# Tuning a minibinder against an arthropod sulfhydryl oxidase

The target is an arthropod sulfhydryl oxidase, an enzyme that forms disulfide bonds.

Target sequence, possibly a single domain: MPLNIKQFYDSNTHSDNDYPGSRRASSTPEEKPCRACSDFKSWSAASNSIFHPLFQDESKKKEVECPLNKSELGNQTWGFLHTMAAYFPDKPSTDDQRDMAQFLRLFSKFYPCPTCARDFTKLIEKEPPRTSSQTELKHWLCWAHNQVNKKLGKPKFDCSKLDERWKYGWKDGSCDV

Starting minibinder, 65 residues: MKEKLPKEEFKALFDRLYAKYMNNEEGDDDESFRAVSPLLRSLEDIYYAGAMDAEEMRELIESLL

Modelled complex:
Amino acid sequence: MPLNIKQFYDSNTHSDNDYPGSRRASSTPEEKPCRACSDFKSWSAASNSIFHPLFQDESKKKEVECPLNKSELGNQTWGFLHTMAAYFPDKPSTDDQRDMAQFLRLFSKFYPCPTCARDFTKLIEKEPPRTSSQTELKHWLCWAHNQVNKKLGKPKFDCSKLDERWKYGWKDGSCDV
Amino acid sequence: MKEKLPKEEFKALFDRLYAKYMNNEEGDDDESFRAVSPLLRSLEDIYYAGAMDAEEMRELIESLL
């Protein structure tokens, strides 16, 4: 097995590469750590990071797009789910009700953090998704999100503010465009 | 025309009821969710069936707040 990879450099690139991961391959069982399963900053050493915010170069952060870590993926995922619930029909058809409940079960099954996926599946088993209306679904999702917040030590979200947070924007106009 | 509560007003009152039962009361969030959800589902069914006019629905929800 080779290395390769000047050969890849172009002289034939990059294009006919079949697949990057195979060059072999490394079929080593020691896979790279699951980035979506941990927060990189928790590893950043013993520095406790009191000084990190003061010395970080914000410009360089903006120029580099990296795979999401656990916290970033979770935040974006909650944003997607809450937005989906906010636009669910007020009176969904029977098919819509069934399909949304199934979507959430399958979403949980394939979420890339195994511990997170197992926890969300347990929430679904404890209280099945309430898909009989948009209002029921958004409140079920808020309850589920607050169960996760509680486990993570994060503040509880006020579920009376769901439409402001996820659909219309805050009433003070700070989200107006 | 129709006398039932405007939909956005109903949803706002519904959200206030939910918050009353979930933000504090007592007991576990899971118990509160199980207890309040059937009541609120019934209110929603009544609303969309058009069984109450706006004043009746407003008075009912306010009496629960």

The site on the target is largely helical. It combines the rings of H139, W140 and W143 with charged residues such as E127, R130, E136, K138 and K150. The binder meets it with two helices and the loop between them.

Every structure and binding effect here is computed, so treat each as a plausible estimate rather than a measurement. Each trial alters the incumbent, the best design so far, and is compared with it.

## D30→A and E44→K

Both positions lie in the binder's second helix. D30 forms a salt bridge with target K126 and hydrogen bonds to W143 and Q147. E44 hydrogen bonds to target S133, near the similarly charged E136.

Predicted affinity falls, and the incumbent stays. The variant cannot be placed reliably on the target, and this trial alone cannot tell which change is responsible.

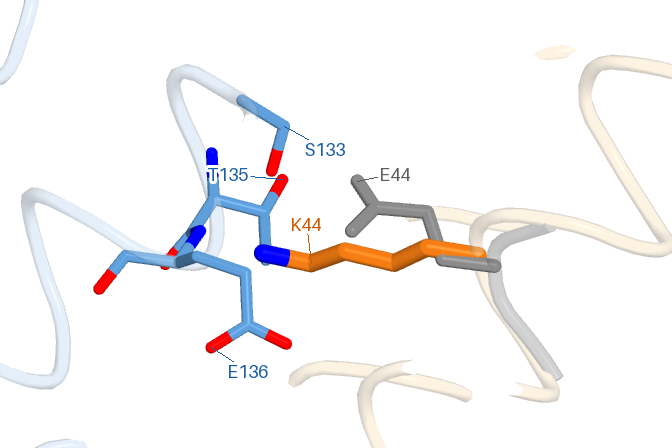
E44→K laid onto the earlier design's pose, with the old side chain gray, the new one orange, and target S133, T135 and E136 blue. Throughout, dashed lines are the polar contacts of just the one model drawn; the text follows the consensus of the predictions, so the two can differ.

## R34→N and S37→N

In the same helix, R34 makes a salt bridge with target E127, while S37 hydrogen bonds to target R130.

The pair is computed to be unfavorable and is dropped. No dependable pose emerges. Losing the positive charge beside E127 may matter, but the two effects cannot be separated.

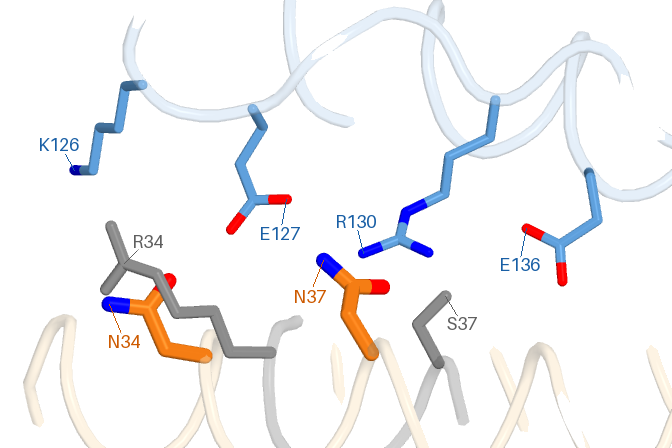
R34→N and S37→N with target K126, E127, R130 and E136.

## F33→E

F33, on the second helix, rests against target E127, R130, W140 and W143.

The result is a predicted loss, so phenylalanine stays. The new contacts are uncertain, but a carboxylate is probably a poor substitute for a ring beside tryptophans.

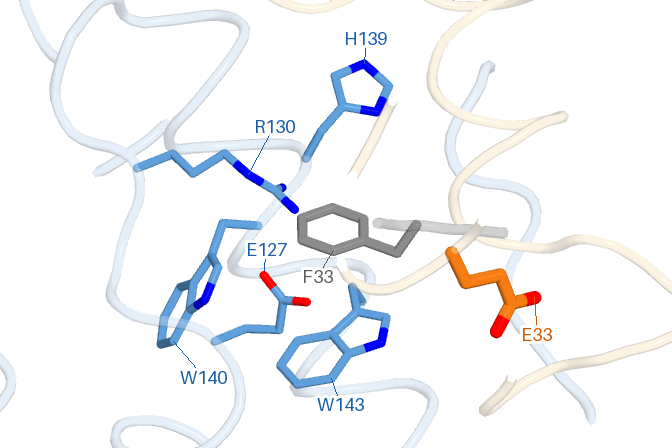
F33→E with target E127, R130, H139, W140 and W143.

## E26→D

Binder E26 sits in the loop and has no lasting contact with the target.

Predicted affinity is essentially unchanged, and the incumbent stands. Aspartate finds no partner either, as seems reasonable for a shorter side chain of the same charge.

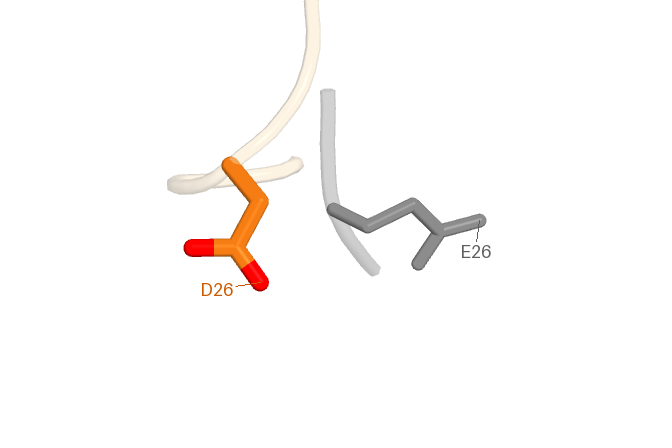
E26→D, with no target residue close enough to draw.

## S37→G

This change removes the binder hydroxyl that hydrogen bonds to target R130.

The modelled interaction holds about level, and serine is retained. Glycine only grazes R130. Elsewhere, binder Y18 trades contact with target C159 for packing and a hydrogen bond with E136, and binder N24 gains a backbone hydrogen bond to target K156. The serine's bond appears dispensable, or else compensated.

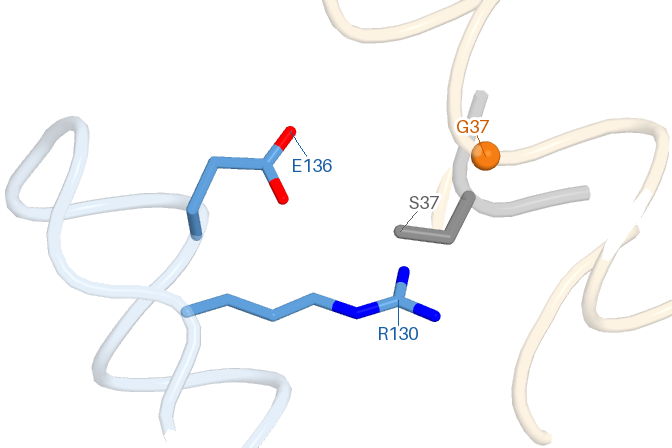
S37→G with target R130 and E136.

## D15→T

On the first helix, D15 forms a salt bridge with target K138, hydrogen bonds to H139 and touches S160, with acidic D163 nearby.

Predicted affinity is lower, and the change is discarded. The pose is unresolved, but threonine cannot supply the charge that pairs with K138, a likely cost.

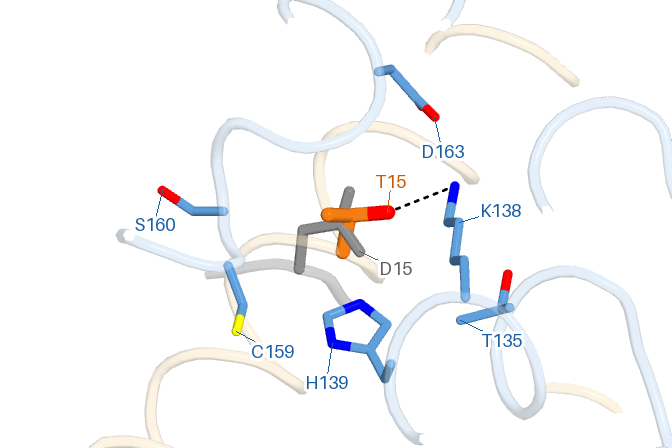
D15→T with target K138, H139, S160 and D163.

## R34→K and P38→D

Binder R34 pairs with target E127, whereas P38, a turn further along the second helix, has no steady partner.

Predicted affinity rises, making this variant the incumbent. D38 forms a salt bridge with target R130, while K34 loses the E127 bridge and sits near R130's like charge. Binder D28 gains a backbone hydrogen bond to target Q147, binder D30 loses its bond to target W143, and binder S37 now packs against R130 instead of hydrogen bonding. The new bridge, or relieving a helix of proline, could explain the gain, though neither change is tested alone.

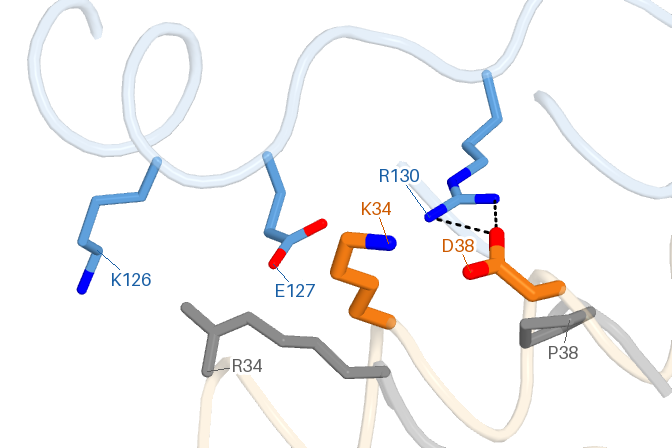
R34→K and P38→D with target K126, E127 and R130.

## F33→K

In the new incumbent, F33 lies against target E127, W140 and W143.

The modelled interaction gets much weaker, so the ring is kept. Lysine yields no trustworthy pose. With both charges disfavored, this patch probably needs a hydrophobic partner.

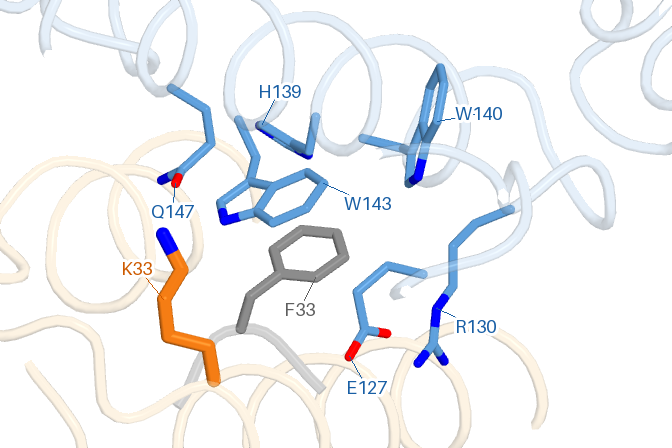
F33→K laid onto the earlier design's pose, with target E127, R130, W140 and W143.

## D28→Q

From the binder's loop, D28 makes salt bridges with target K150 and K156, plus its backbone hydrogen bond to Q147.

This is a predicted loss and is not carried forward. Glutamine's contacts cannot be assigned, but a neutral amide presumably gives up the attraction to the lysines.

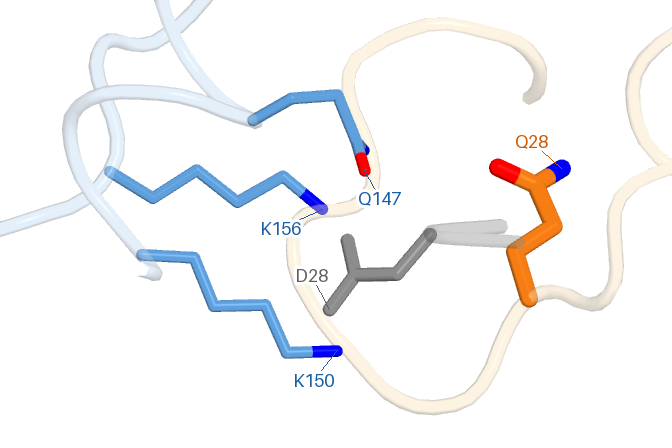
D28→Q laid onto the earlier design's pose, with target Q147, K150 and K156.

## D30→A

Binder D30 now packs against target K126 and forms a salt bridge with it.

On its own, the change is computed to be favorable and joins the incumbent. Alanine touches both K126 and W143, suggesting that a small nonpolar contact is worth more here than the ion pair. Suspicion for the first trial's result shifts toward E44→K, although the surrounding sequence has since changed.

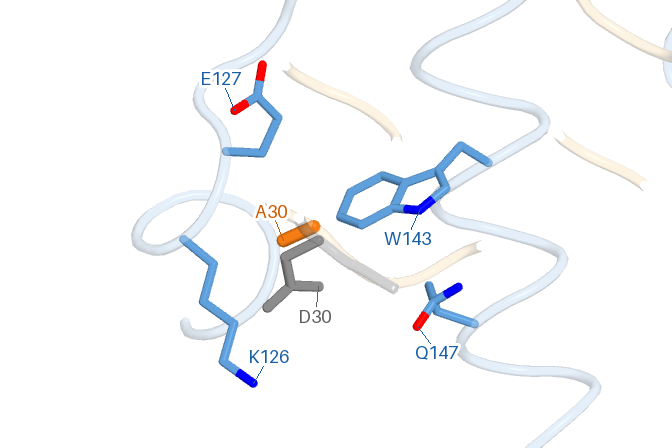
D30→A with target K126, E127, W143 and Q147.

## D29→L

D29, in the binder's loop, only brushes target W143.

Predicted affinity falls sharply, and aspartate remains. The variant has no reliable placement, and so faint a contact does not explain the drop. Perhaps aspartate shapes the loop or stabilizes the start of the second helix.

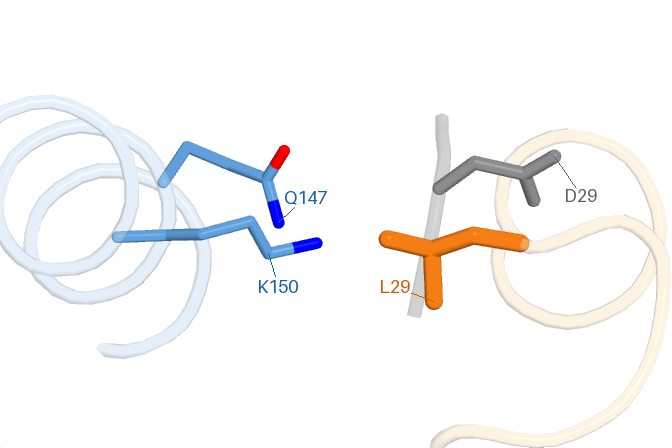
D29→L laid onto the earlier design's pose, with target Q147 and K150.

## K34→Q

Binder K34 leans on target E127 while lying close to positively charged R130.

A large predicted loss follows, leaving the incumbent in place. The new geometry is uncertain. Both variants with a neutral amide here fare worse, which suggests that a positive charge near E127 matters.

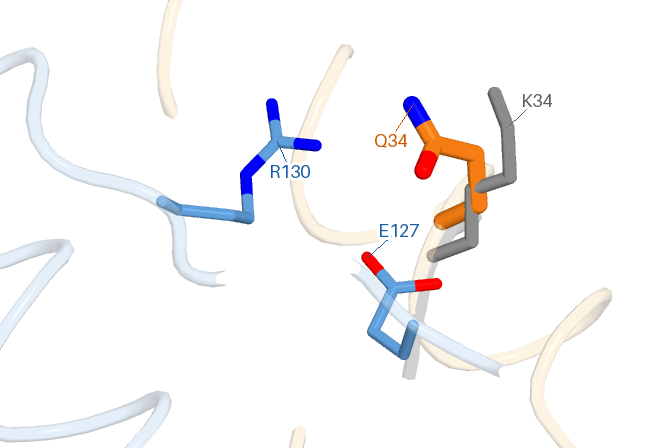
K34→Q with target E127 and R130.

## L40→V

L40 belongs to the binder's second helix and makes no consistent target contact.

Predicted affinity is higher, and valine is adopted. It also stays clear of the target, but binder K11 gains packing against target D90, while binder F14 loosens from target T135. These shifts do not clearly explain the gain, which may come from how the helices settle together.

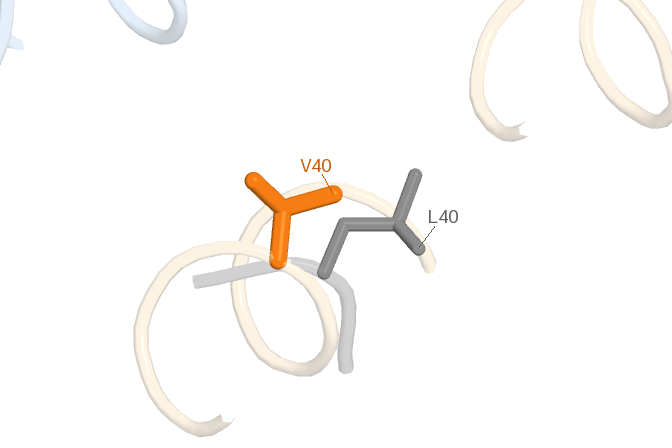
L40→V, with no target residue near enough to show.

## F14→L

On the first helix, F14 now barely reaches target T135.

The modelled interaction gets stronger, so leucine is carried forward. It packs against T135, although hydrogen bonds from binder K11 to target Q134 and from binder N23 to target D158 disappear. The smaller aliphatic side chain may simply fit this surface better.

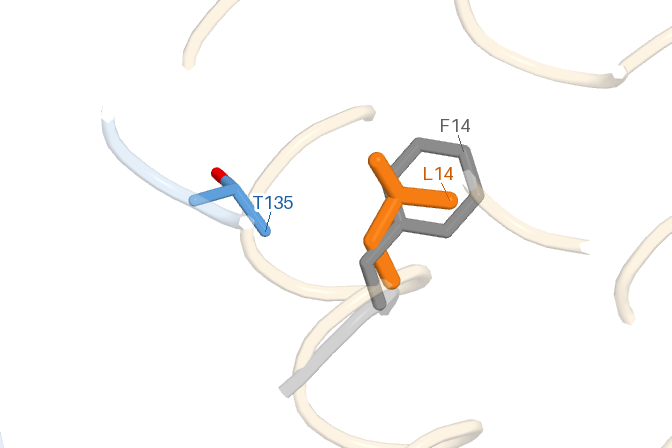
F14→L with target T135.

## S37→H

In the incumbent, S37 sits against target R130.

Predicted affinity is far lower, and serine stays. Histidine packs and hydrogen bonds with both R130 and E136 of the target, but binder R41 loses its contact with E136. Added contacts need not help: since glycine is tolerated and the asparagine-containing pair is disfavored, crowding is a plausible cause.

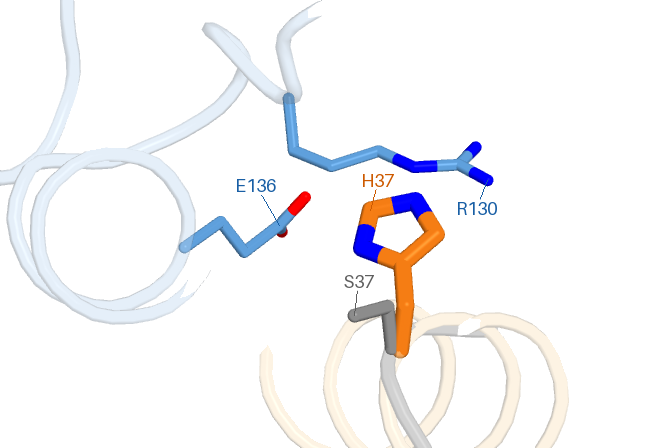
S37→H with target R130 and E136.

## Y18→F

Y18, on the first helix, packs against target H139.

Predicted affinity hardly moves, and the incumbent keeps tyrosine. Phenylalanine preserves the H139 contact, while binder K11 and S37 gain hydrogen bonds to target Q134 and E136, respectively. The hydroxyl seems unnecessary.

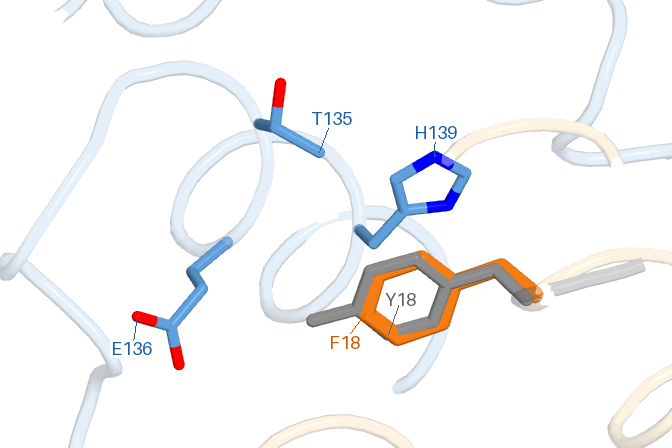
Y18→F with target T135, E136 and H139.

## The design with F14→L, D30→A, R34→K, P38→D and L40→V

The best design of the series carries these changes together. Its predicted affinity is far higher than the starting design's, and its interface is modelled with confidence.

Final sequence: MKEKLPKEEFKALLDRLYAKYMNNEEGDDAESFKAVSDLVRSLEDIYYAGAMDAEEMRELIESLL

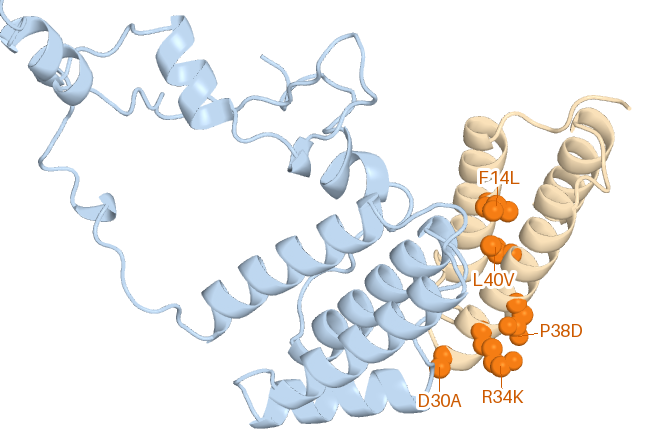
The whole final complex, with the target pale blue, the binder pale orange, and side chains that differ from the start as orange spheres.

## What this target wants

The predictions favor nonpolar contact at the target's tryptophans: an aromatic ring at binder position 33 against W140 and W143, and a small alanine at 30 against K126 and W143. On the first helix, they favor leucine at 14 against target T135 and accept either tyrosine or phenylalanine at 18 against target H139.

Around these contacts, they favor complementary charges. Acidic binder residues at 15, 28 and 38 face target K138, K150 and R130, respectively, though the evidence for 38 comes from a paired change. A basic residue suits position 34, near target E127. Binder K7 and K11 also pair with target D90, but neither is varied. Aspartate at 29 and valine at 40 are preferred despite little or no direct contact.

The same predictions argue against a charge at binder position 33, bulk at 37, and neutral replacements at 15, 28, 29 or 34. More tentatively, they disfavor lysine at 44.